Nanobody variants against ribosomal protein uL16c

The target was large ribosomal subunit protein uL16c, a component of the chloroplast ribosome.

Target sequence: MLSPKRTKFRKQHRNRMNGKASKGNTIAFGEYALQTLEPVWLTARQIEATRRTITRYVKRGGKIWIRVFPDKPITARPAETRMGSGKGATEYWVAVIKPGHILFEIAGVSKQTAQEAMKLASYKLPIKTKFITKQ

Starting nanobody sequence: QLQLVESGGGLVQPGGSLRLSCEASGFTFSENIMYWYRQAPGKQRELVAFIISDGLGIYADSVKGRFTISRDNAKNTVYLQMNSLRPEDTAIYYCAKETKRGGGYFNYWGKGTPVTVSS

Predicted complex (target, then binder):
């Protein structure tokens, strides 16, 4: 399963994500949120899997907002990809997330329900997170 | 024979609308995240929006509020409704899905449909 190439690649990019988020660090839509405390790269697949954990827990209630977007292309080796010339392909896209960024928001459920849902979601993520509430 | 075929592009005036379609075959469409990307001349290809299997759309900030992604699983088709178009939306628009290759995932691309927004 583990490849040295994949492990090295992820570690290098995370170390270059210093600094705190200046955008998306406060609740904008919901009442409760999951906030990252560490830098991380997330793919659309990871975003969906984490959201699904929240949705399964709350079942009938609540509305969920996703506050991250995988806008950074990660290219395969060699560096010559399909970008531009049509030869290579970008391997995948990631959201580059700085500490303090809101990952998910929820409304329409109790605080206790939201907190437990976000706790379960945090176990899907390779980073420390914090449950926060709107003032 | 995985296939993604985009259509609906064309020339439109600023403020206008277009609806792009992408017909998919060769995989279980309803279980896949579907993506719209665009590439303007001389620019890097960028993700515009994606739609997860349960129909929720997620958007780049540059198109939020103007574009709507949707899917029709019965027709194996993903759509991009583009409203309030601006000249900076001019690009070739590509439909994509992730495909597993070796130990990782790569995008499989459609051929693209050109969109030009000019007065």
């Amino acid at each position: 399963m583990l490849s040295p190439k994949r492990t090295k690649f992820r570690k290098q990019h995370r170390n270059r994500m210093n600094g705190k988020a200046s955008k998306g660090n406060t609740i904008a839509f919901g009442e409760y949120a999951l906030q990252t405390l560490e830098p991380v790269w997330l793919t659309a697949r990871q975003i969906e899997a984490t959201r699904r954990t929240i949705t399964r827990y709350v079942k009938r209630g609540g509305k969920i907002w996703i506050r991250v977007f995988p806008d950074k292309p990660i290219t395969a080796r060699p560096a010559e990809t399909r970008m531009g010339s049509g030869k290579g392909a970008t391997e995948y896209w990631v959201a580059v997330i700085k500490p303090g960024h809101i990952l998910f928001e929820i409304a329409g459920v109790s605080k206790q329900t939201a907190q437990e849902a976000m706790k379960l979601a945090s176990y899907k993520l390779p980073i420390k997170t914090k449950f926060i509430t709107k003032q | 024979q995985l296939q993604l075929v985009e259509s609906g592009g064309g020339l439109v005036q600023p403020g206008g609308s277009l609806r792009l379609s992408c017909e998919a075959s060769g995989f279980t469409f309803s279980e896949n995240i579907m993506y719209w990307y665009r590439q303007a001349p001389g620019k890097q290809r960028e993700l515009v929006a994606f739609i997860i299997s349960d129909g929720l759309g997620i958007y780049a900030d540059s198109v939020k509020g103007r574009f709507t992604i949707s899917r029709d699983n019965a027709k194996n088709t993903v759509y991009l409704q583009m409203n309030s178009l601006r000249p900076e939306d001019t690009a070739i628009y590509y439909c994509a899905k992730e495909t597993k290759r070796g130990g990782g995932y790569f995008n499989y691309w459609g051929k693209g449909t050109p969109v030009t927004v000019s007065s």

The site on the target combined a helical face, carrying A44 and the charged residues R45, E48, R51 and R52, with a more hydrophobic stretch of strand and loop that included I66, F69, P70, P73 and W93. Residues are numbered sequentially along each chain, not by an antibody scheme. All structures and binding outcomes described here were computed, and none was measured.

In the starting design, the nanobody's CDR1 lay against target A44 and E48, while CDR2 spanned the helix and the hydrophobic patch. CDR3 reached target R45, A76 and E91, and framework residues rested on target F69, P70, P73 and W93. Each mutant was made from the running best, initially this starting design, and ranked against it.

Mutant 1. The edit I58→W enlarged a CDR2 side chain that sat against target I66 and F69. It was predicted to be strongly deleterious, and the starting design remained the running best. No reliable bound arrangement emerged, which suggested that the indole was too bulky for the space beside these two residues.

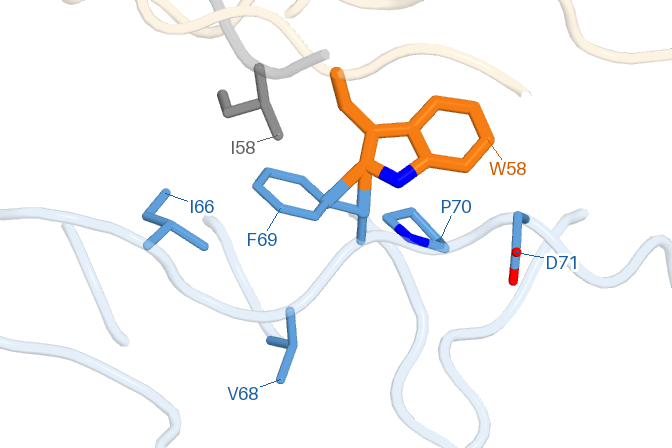
Binder edit I58→W, with the old side chain in gray, the new one in orange, and target I66, V68, F69, P70 and D71 in blue. Only one of the repeated predictions is pictured each time, with dashes for its possible hydrogen bonds; the text counts only contacts that most of the models share.

Mutant 2. In I58→L + R101→I, the first edit replaced the same isoleucine on target I66 and F69, and the second replaced a CDR3 arginine with no consistent target contact. Predicted binding was improved, and both edits were carried forward. L58 kept both hydrophobic partners, I101 found none, and binder F106 lost its contact with target A76. Leucine's different branching may have fitted the patch better, but the contacts did not explain the gain, and neither edit was tested alone.

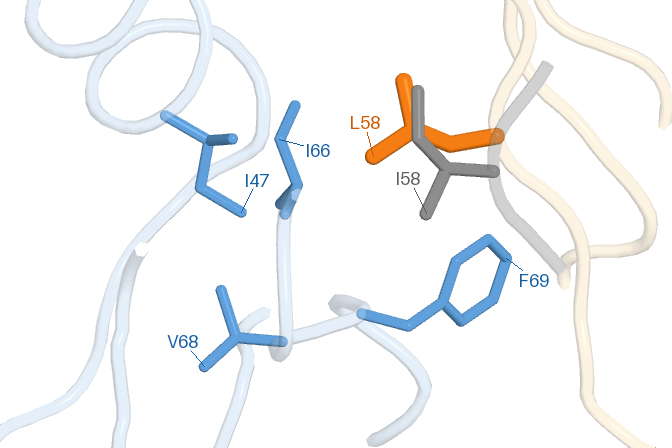
Binder edit I58→L beside target I47, I66, V68 and F69.

Mutant 3. The edits F50→M + F106→H replaced a CDR2 ring lying against target A44, F69 and P70 and a CDR3 ring that now rested on target P78. The result was a large predicted loss, and the pair was dropped. The nanobody could not be placed on the target with confidence. Flexible methionine may have been a poor substitute for a flat ring bridging helix and loop, although the more polar histidine could also have contributed.

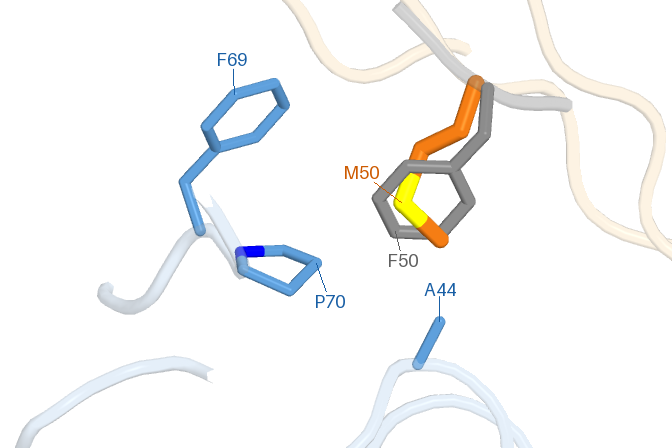
Binder edit F50→M with target A44, F69 and P70.

Mutant 4. The edit Y59→F removed the hydroxyl from a CDR2 tyrosine that only grazed target F69. Predicted affinity fell, so the tyrosine stayed. F59 made the same marginal contact, but binder L56 no longer lay against target R51. The hydroxyl may therefore have helped to position the neighboring part of CDR2.

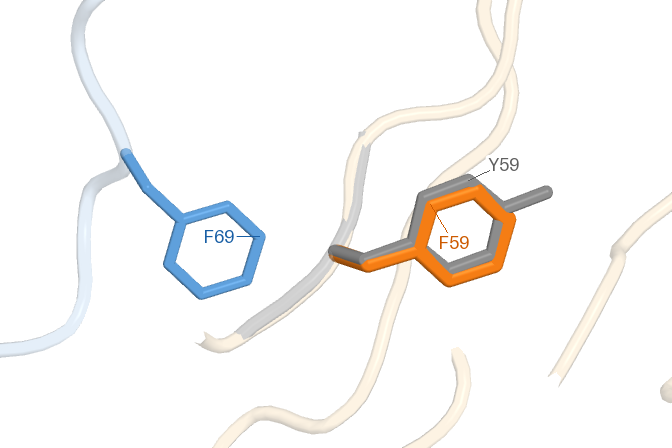
Binder edit Y59→F near target F69, with the earlier binder superimposed on the mutant's pose.

Mutant 5. The edit I52→N put an amide in place of a CDR2 isoleucine nestled against target E48 and R51. It was computed to be highly unfavorable and was not kept. The model gave no dependable complex. Glutamate and arginine have nonpolar stems beneath their charged tips, and isoleucine probably covered these better than asparagine could.

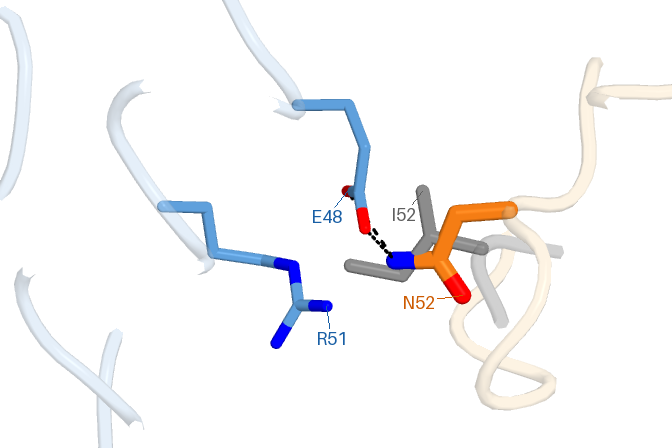
Binder edit I52→N next to target E48 and R51.

Mutant 6. The edit Y59→W placed a larger ring where tyrosine had brushed target F69. Predicted binding was sharply reduced, leaving the running best as it was. The binding geometry became uncertain. So light a contact hardly accounted for this, and tryptophan may instead have disturbed the nanobody's own structure around CDR2.

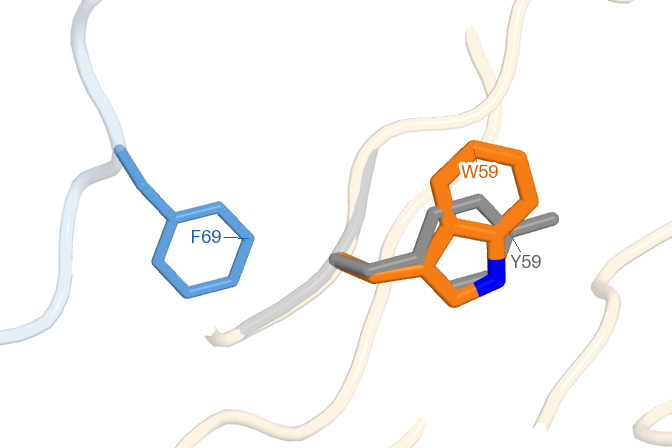
Binder edit Y59→W near target F69, with the mutant superimposed on the earlier design's pose.

Mutant 7. The edit T99→R introduced a long, positive side chain at a CDR3 position that had no persistent contact with the target. It was predicted to be beneficial, and this mutant became the running best. R99 made no persistent contact either, so the interface offered no direct explanation. An effect on loop shape or overall charge was possible.

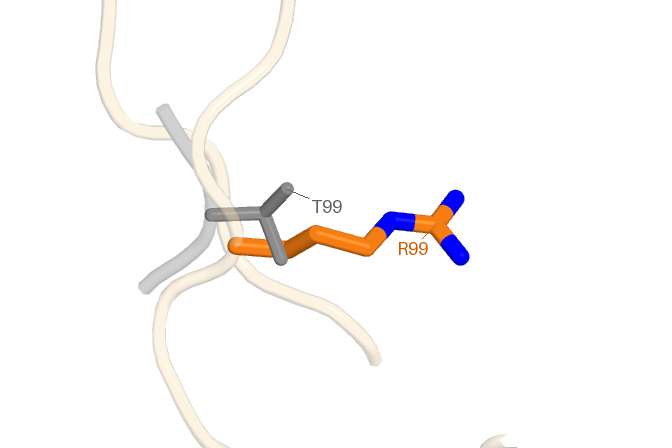
Binder edit T99→R, with no target residue near enough to be shown.

Mutant 8. The edit D54→N neutralized the CDR2 aspartate that formed a salt bridge with target R51. Predicted affinity fell steeply, and D54 was retained. No trustworthy pose was found for the mutant. Because asparagine is close to aspartate in size and shape, the missing negative charge opposite the arginine was the likeliest cause.

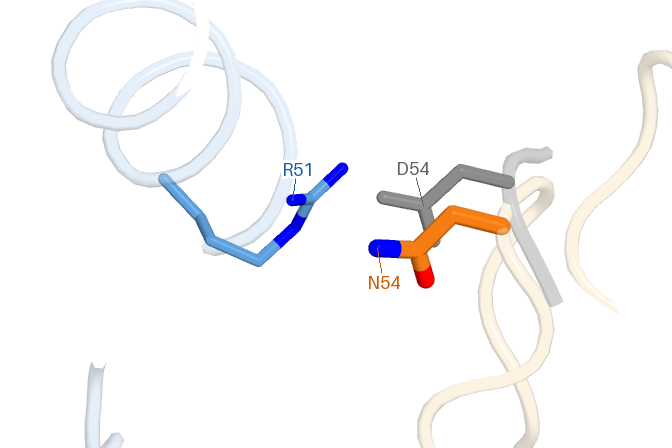
Binder edit D54→N opposite target R51.

Mutant 9. The edits L58→G + Y59→W removed the side chain covering target I66 and F69 and enlarged its neighbor at the edge of F69. Together they were predicted to be strongly deleterious, and neither was adopted. The complex was too uncertain for contacts to be assigned. W59 alone had brought a large predicted loss in mutant 6, so any added cost of glycine, through lost packing or a looser backbone, could not be separated out.

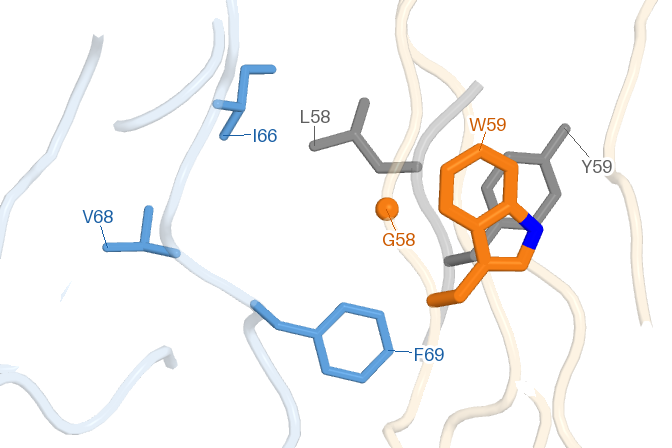
Binder edits L58→G + Y59→W with target I66, V68 and F69.

Mutant 10. The edit F106→V shrank a CDR3 residue that, in the running best, only skimmed target E91. Predicted binding was essentially unchanged, and the running best kept F106. Valine had no regular partner on the target. The ring's contacts had shifted from one design to another, which fitted a peripheral residue contributing little.

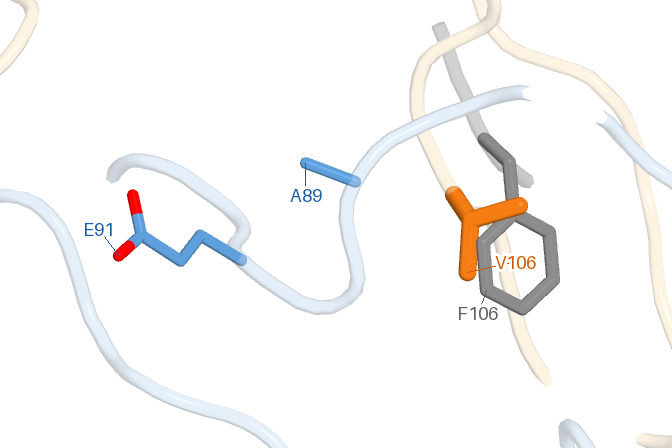
Binder edit F106→V near target A89 and E91.

Mutant 11. The edits Y59→I + Y105→V exchanged two tyrosines for branched aliphatic residues. The first had lightly touched target F69, and the second, in CDR3, had lain against target R45. A large predicted loss followed, and both tyrosines stayed. The model settled on no clear binding mode. Valine could not offer arginine an aromatic face, but position 59 was already sensitive on its own, so either edit or both could have been responsible.

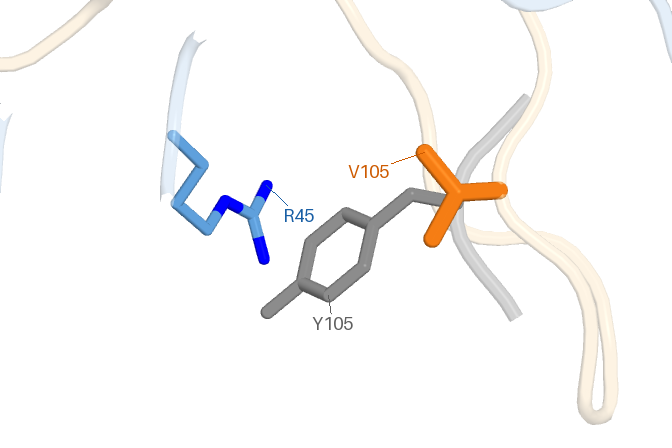
Binder edit Y105→V beside target R45.

Mutant 12. The edit Y59→D put a short, acidic side chain in place of the ring bordering target F69. It was computed to be very unfavorable and was discarded. D59 still grazed F69, and binder L56 even gained a contact with target I66, so the contacts did not explain the result. As with phenylalanine and tryptophan here, the loss of a structural role specific to tyrosine was a plausible reading.

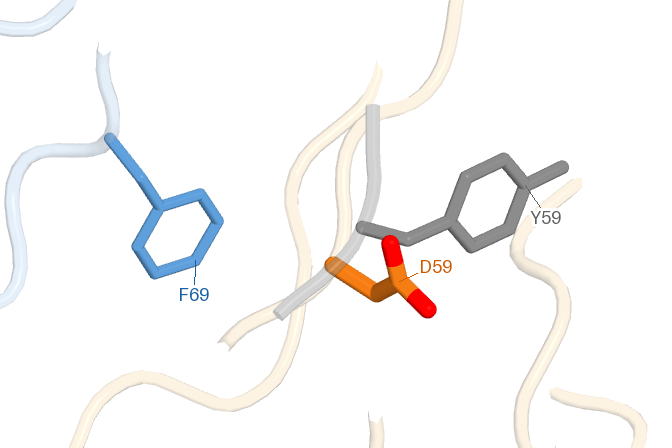
Binder edit Y59→D alongside target F69.

Mutant 13. The edit L56→K gave a positive charge to a CDR2 position where leucine leaned on target R51. Predicted binding was greatly reduced, and the running best stood. K56 left R51 and made only glancing contact with target I64 and I66, while binder I33 lost its contact with target A44. Repulsion between lysine and arginine, together with the lost nonpolar packing, was the likely reason.

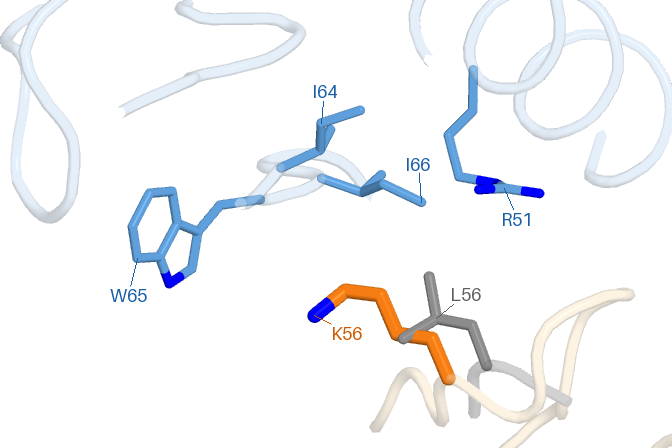
Binder edit L56→K among target R51, I64, W65 and I66.

Mutant 14. The edit L56→Y replaced the same leucine on target R51 with a hydroxyl-bearing ring. Predicted affinity rose, and Y56 joined the running best. The tyrosine kept the R51 contact, extended onto target I66 and formed a hydrogen bond to that residue's backbone. It probably suited this spot because it could link helix and strand while offering a polar tip to the main chain.

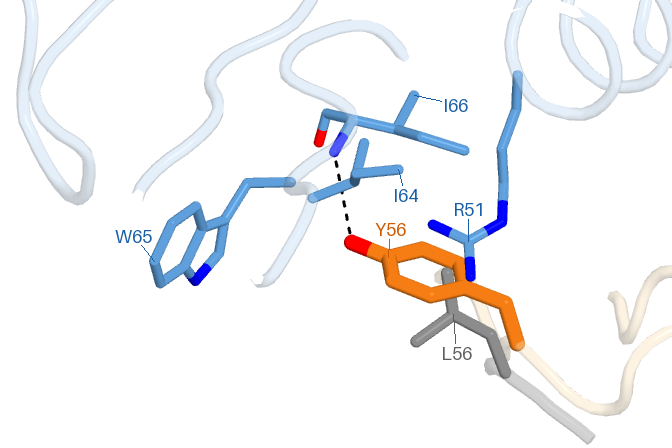
Binder edit L56→Y among target R51, I64, W65 and I66.

Mutant 15. The edit G102→L added a hydrophobic side chain at a CDR3 glycine in faint contact with target E80. It was predicted to be neutral and was not carried forward. L102 only brushed target P78, and binder Y56 picked up a contact with target W65. The leucine apparently buried too little surface to matter.

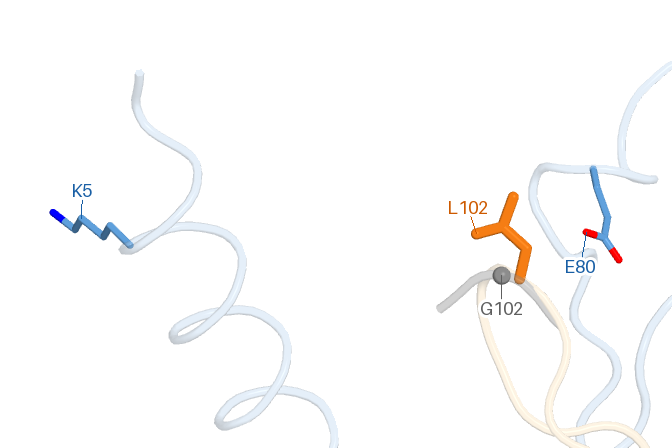
Binder edit G102→L with target K5 and E80.

Mutant 16. The edits L58→W + Y59→V enlarged the residue seated on target I66 and F69 and shortened the one skirting F69. The pair was computed to be strongly unfavorable and was set aside. No credible placement on the target was obtained. Crowding by W58 would have matched mutant 1, although removing Y59 could also have accounted for the loss.

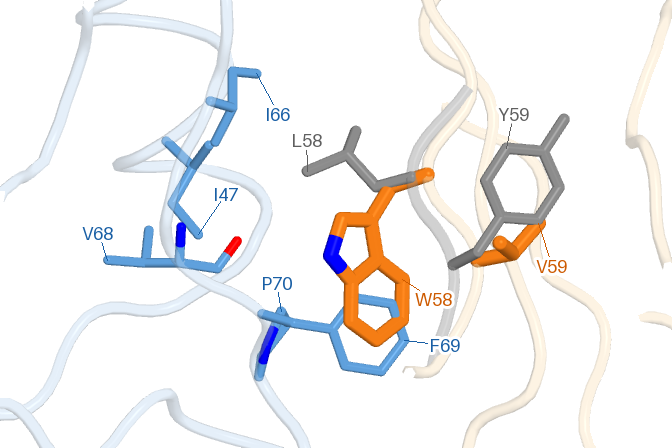
Binder edits L58→W + Y59→V with target I47, I66, V68, F69 and P70, the mutant being superimposed on the earlier design's pose.

Mutant 17. In Y56→L + L58→N, the first edit removed the tyrosine that contacted target R51 and I66 and bonded to the I66 backbone, and the second made the residue on target I66 and F69 polar. Predicted affinity fell sharply, and neither edit was kept. The bound arrangement was no longer well defined. This sequence differed from mutant 7, which had a defined interface, only by N58. That pointed to a poor match between the amide and the hydrophobic patch, on top of the forfeited benefit of Y56.

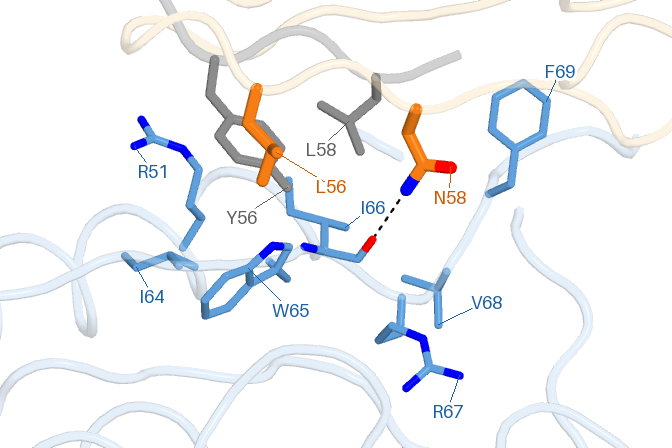
Binder edits Y56→L + L58→N with target residues including R51, I64, W65, I66 and F69.

The best design overall was mutant 14, which carried L56→Y + I58→L + T99→R + R101→I relative to the start. Its predicted binding was greatly improved over the starting design, and its interface was modelled with confidence.

Final nanobody sequence: QLQLVESGGGLVQPGGSLRLSCEASGFTFSENIMYWYRQAPGKQRELVAFIISDGYGLYADSVKGRFTISRDNAKNTVYLQMNSLRPEDTAIYYCAKERKIGGGYFNYWGKGTPVTVSS

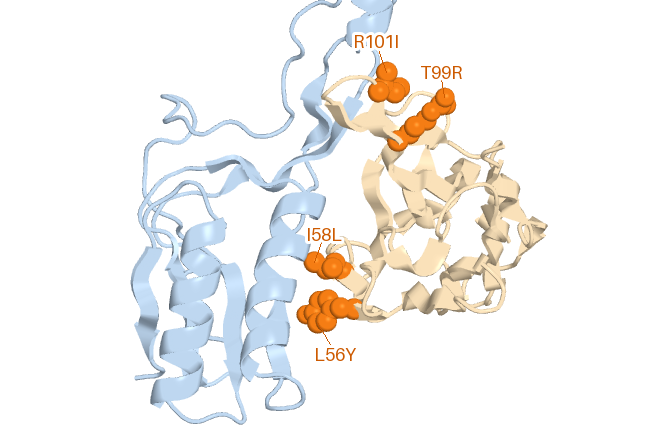
The whole final complex, with the target in pale blue, the binder in pale orange and the side chains that differ from the start as orange spheres.

The predictions favored a binder whose CDR2 joined the target's charged helix to its hydrophobic patch. On the helix, this meant a nonpolar side chain at binder position 52 against target E48 and R51, and a negative charge at 54 to pair with R51. Tyrosine was preferred at 56, where it reached from target R51 to the I66 backbone. Position 58 called for a medium-sized aliphatic residue on target I66 and F69, and tyrosine outranked every alternative tried at 59 despite its slight contact.

Other parts of the modelled interface were less directly tested. Binder F50 covered target A44, F69 and P70, and binder Y105 packed against and hydrogen-bonded to target R45, but each was changed only alongside another edit. Binder S53, hydrogen-bonded to target E48, and binder E98, salt-bridged to target R45, were never varied. Neither were binder I33 and Y35 on the helix, nor the framework contacts: L47 and A60 on target F69, Q44 on target P73, and Y37 and W109 on target W93. CDR3 positions 102 and 106 each tolerated a substitution, and arginine was favored at 99 for no evident structural reason.

The predictions argued against an amide at binder position 52 or 54, lysine at 56 beside target R51, a bulky or polar residue at 58, and replacing Y59. They favored keeping the acid opposite target R51 and surrounding it with closely fitted aliphatic and aromatic side chains.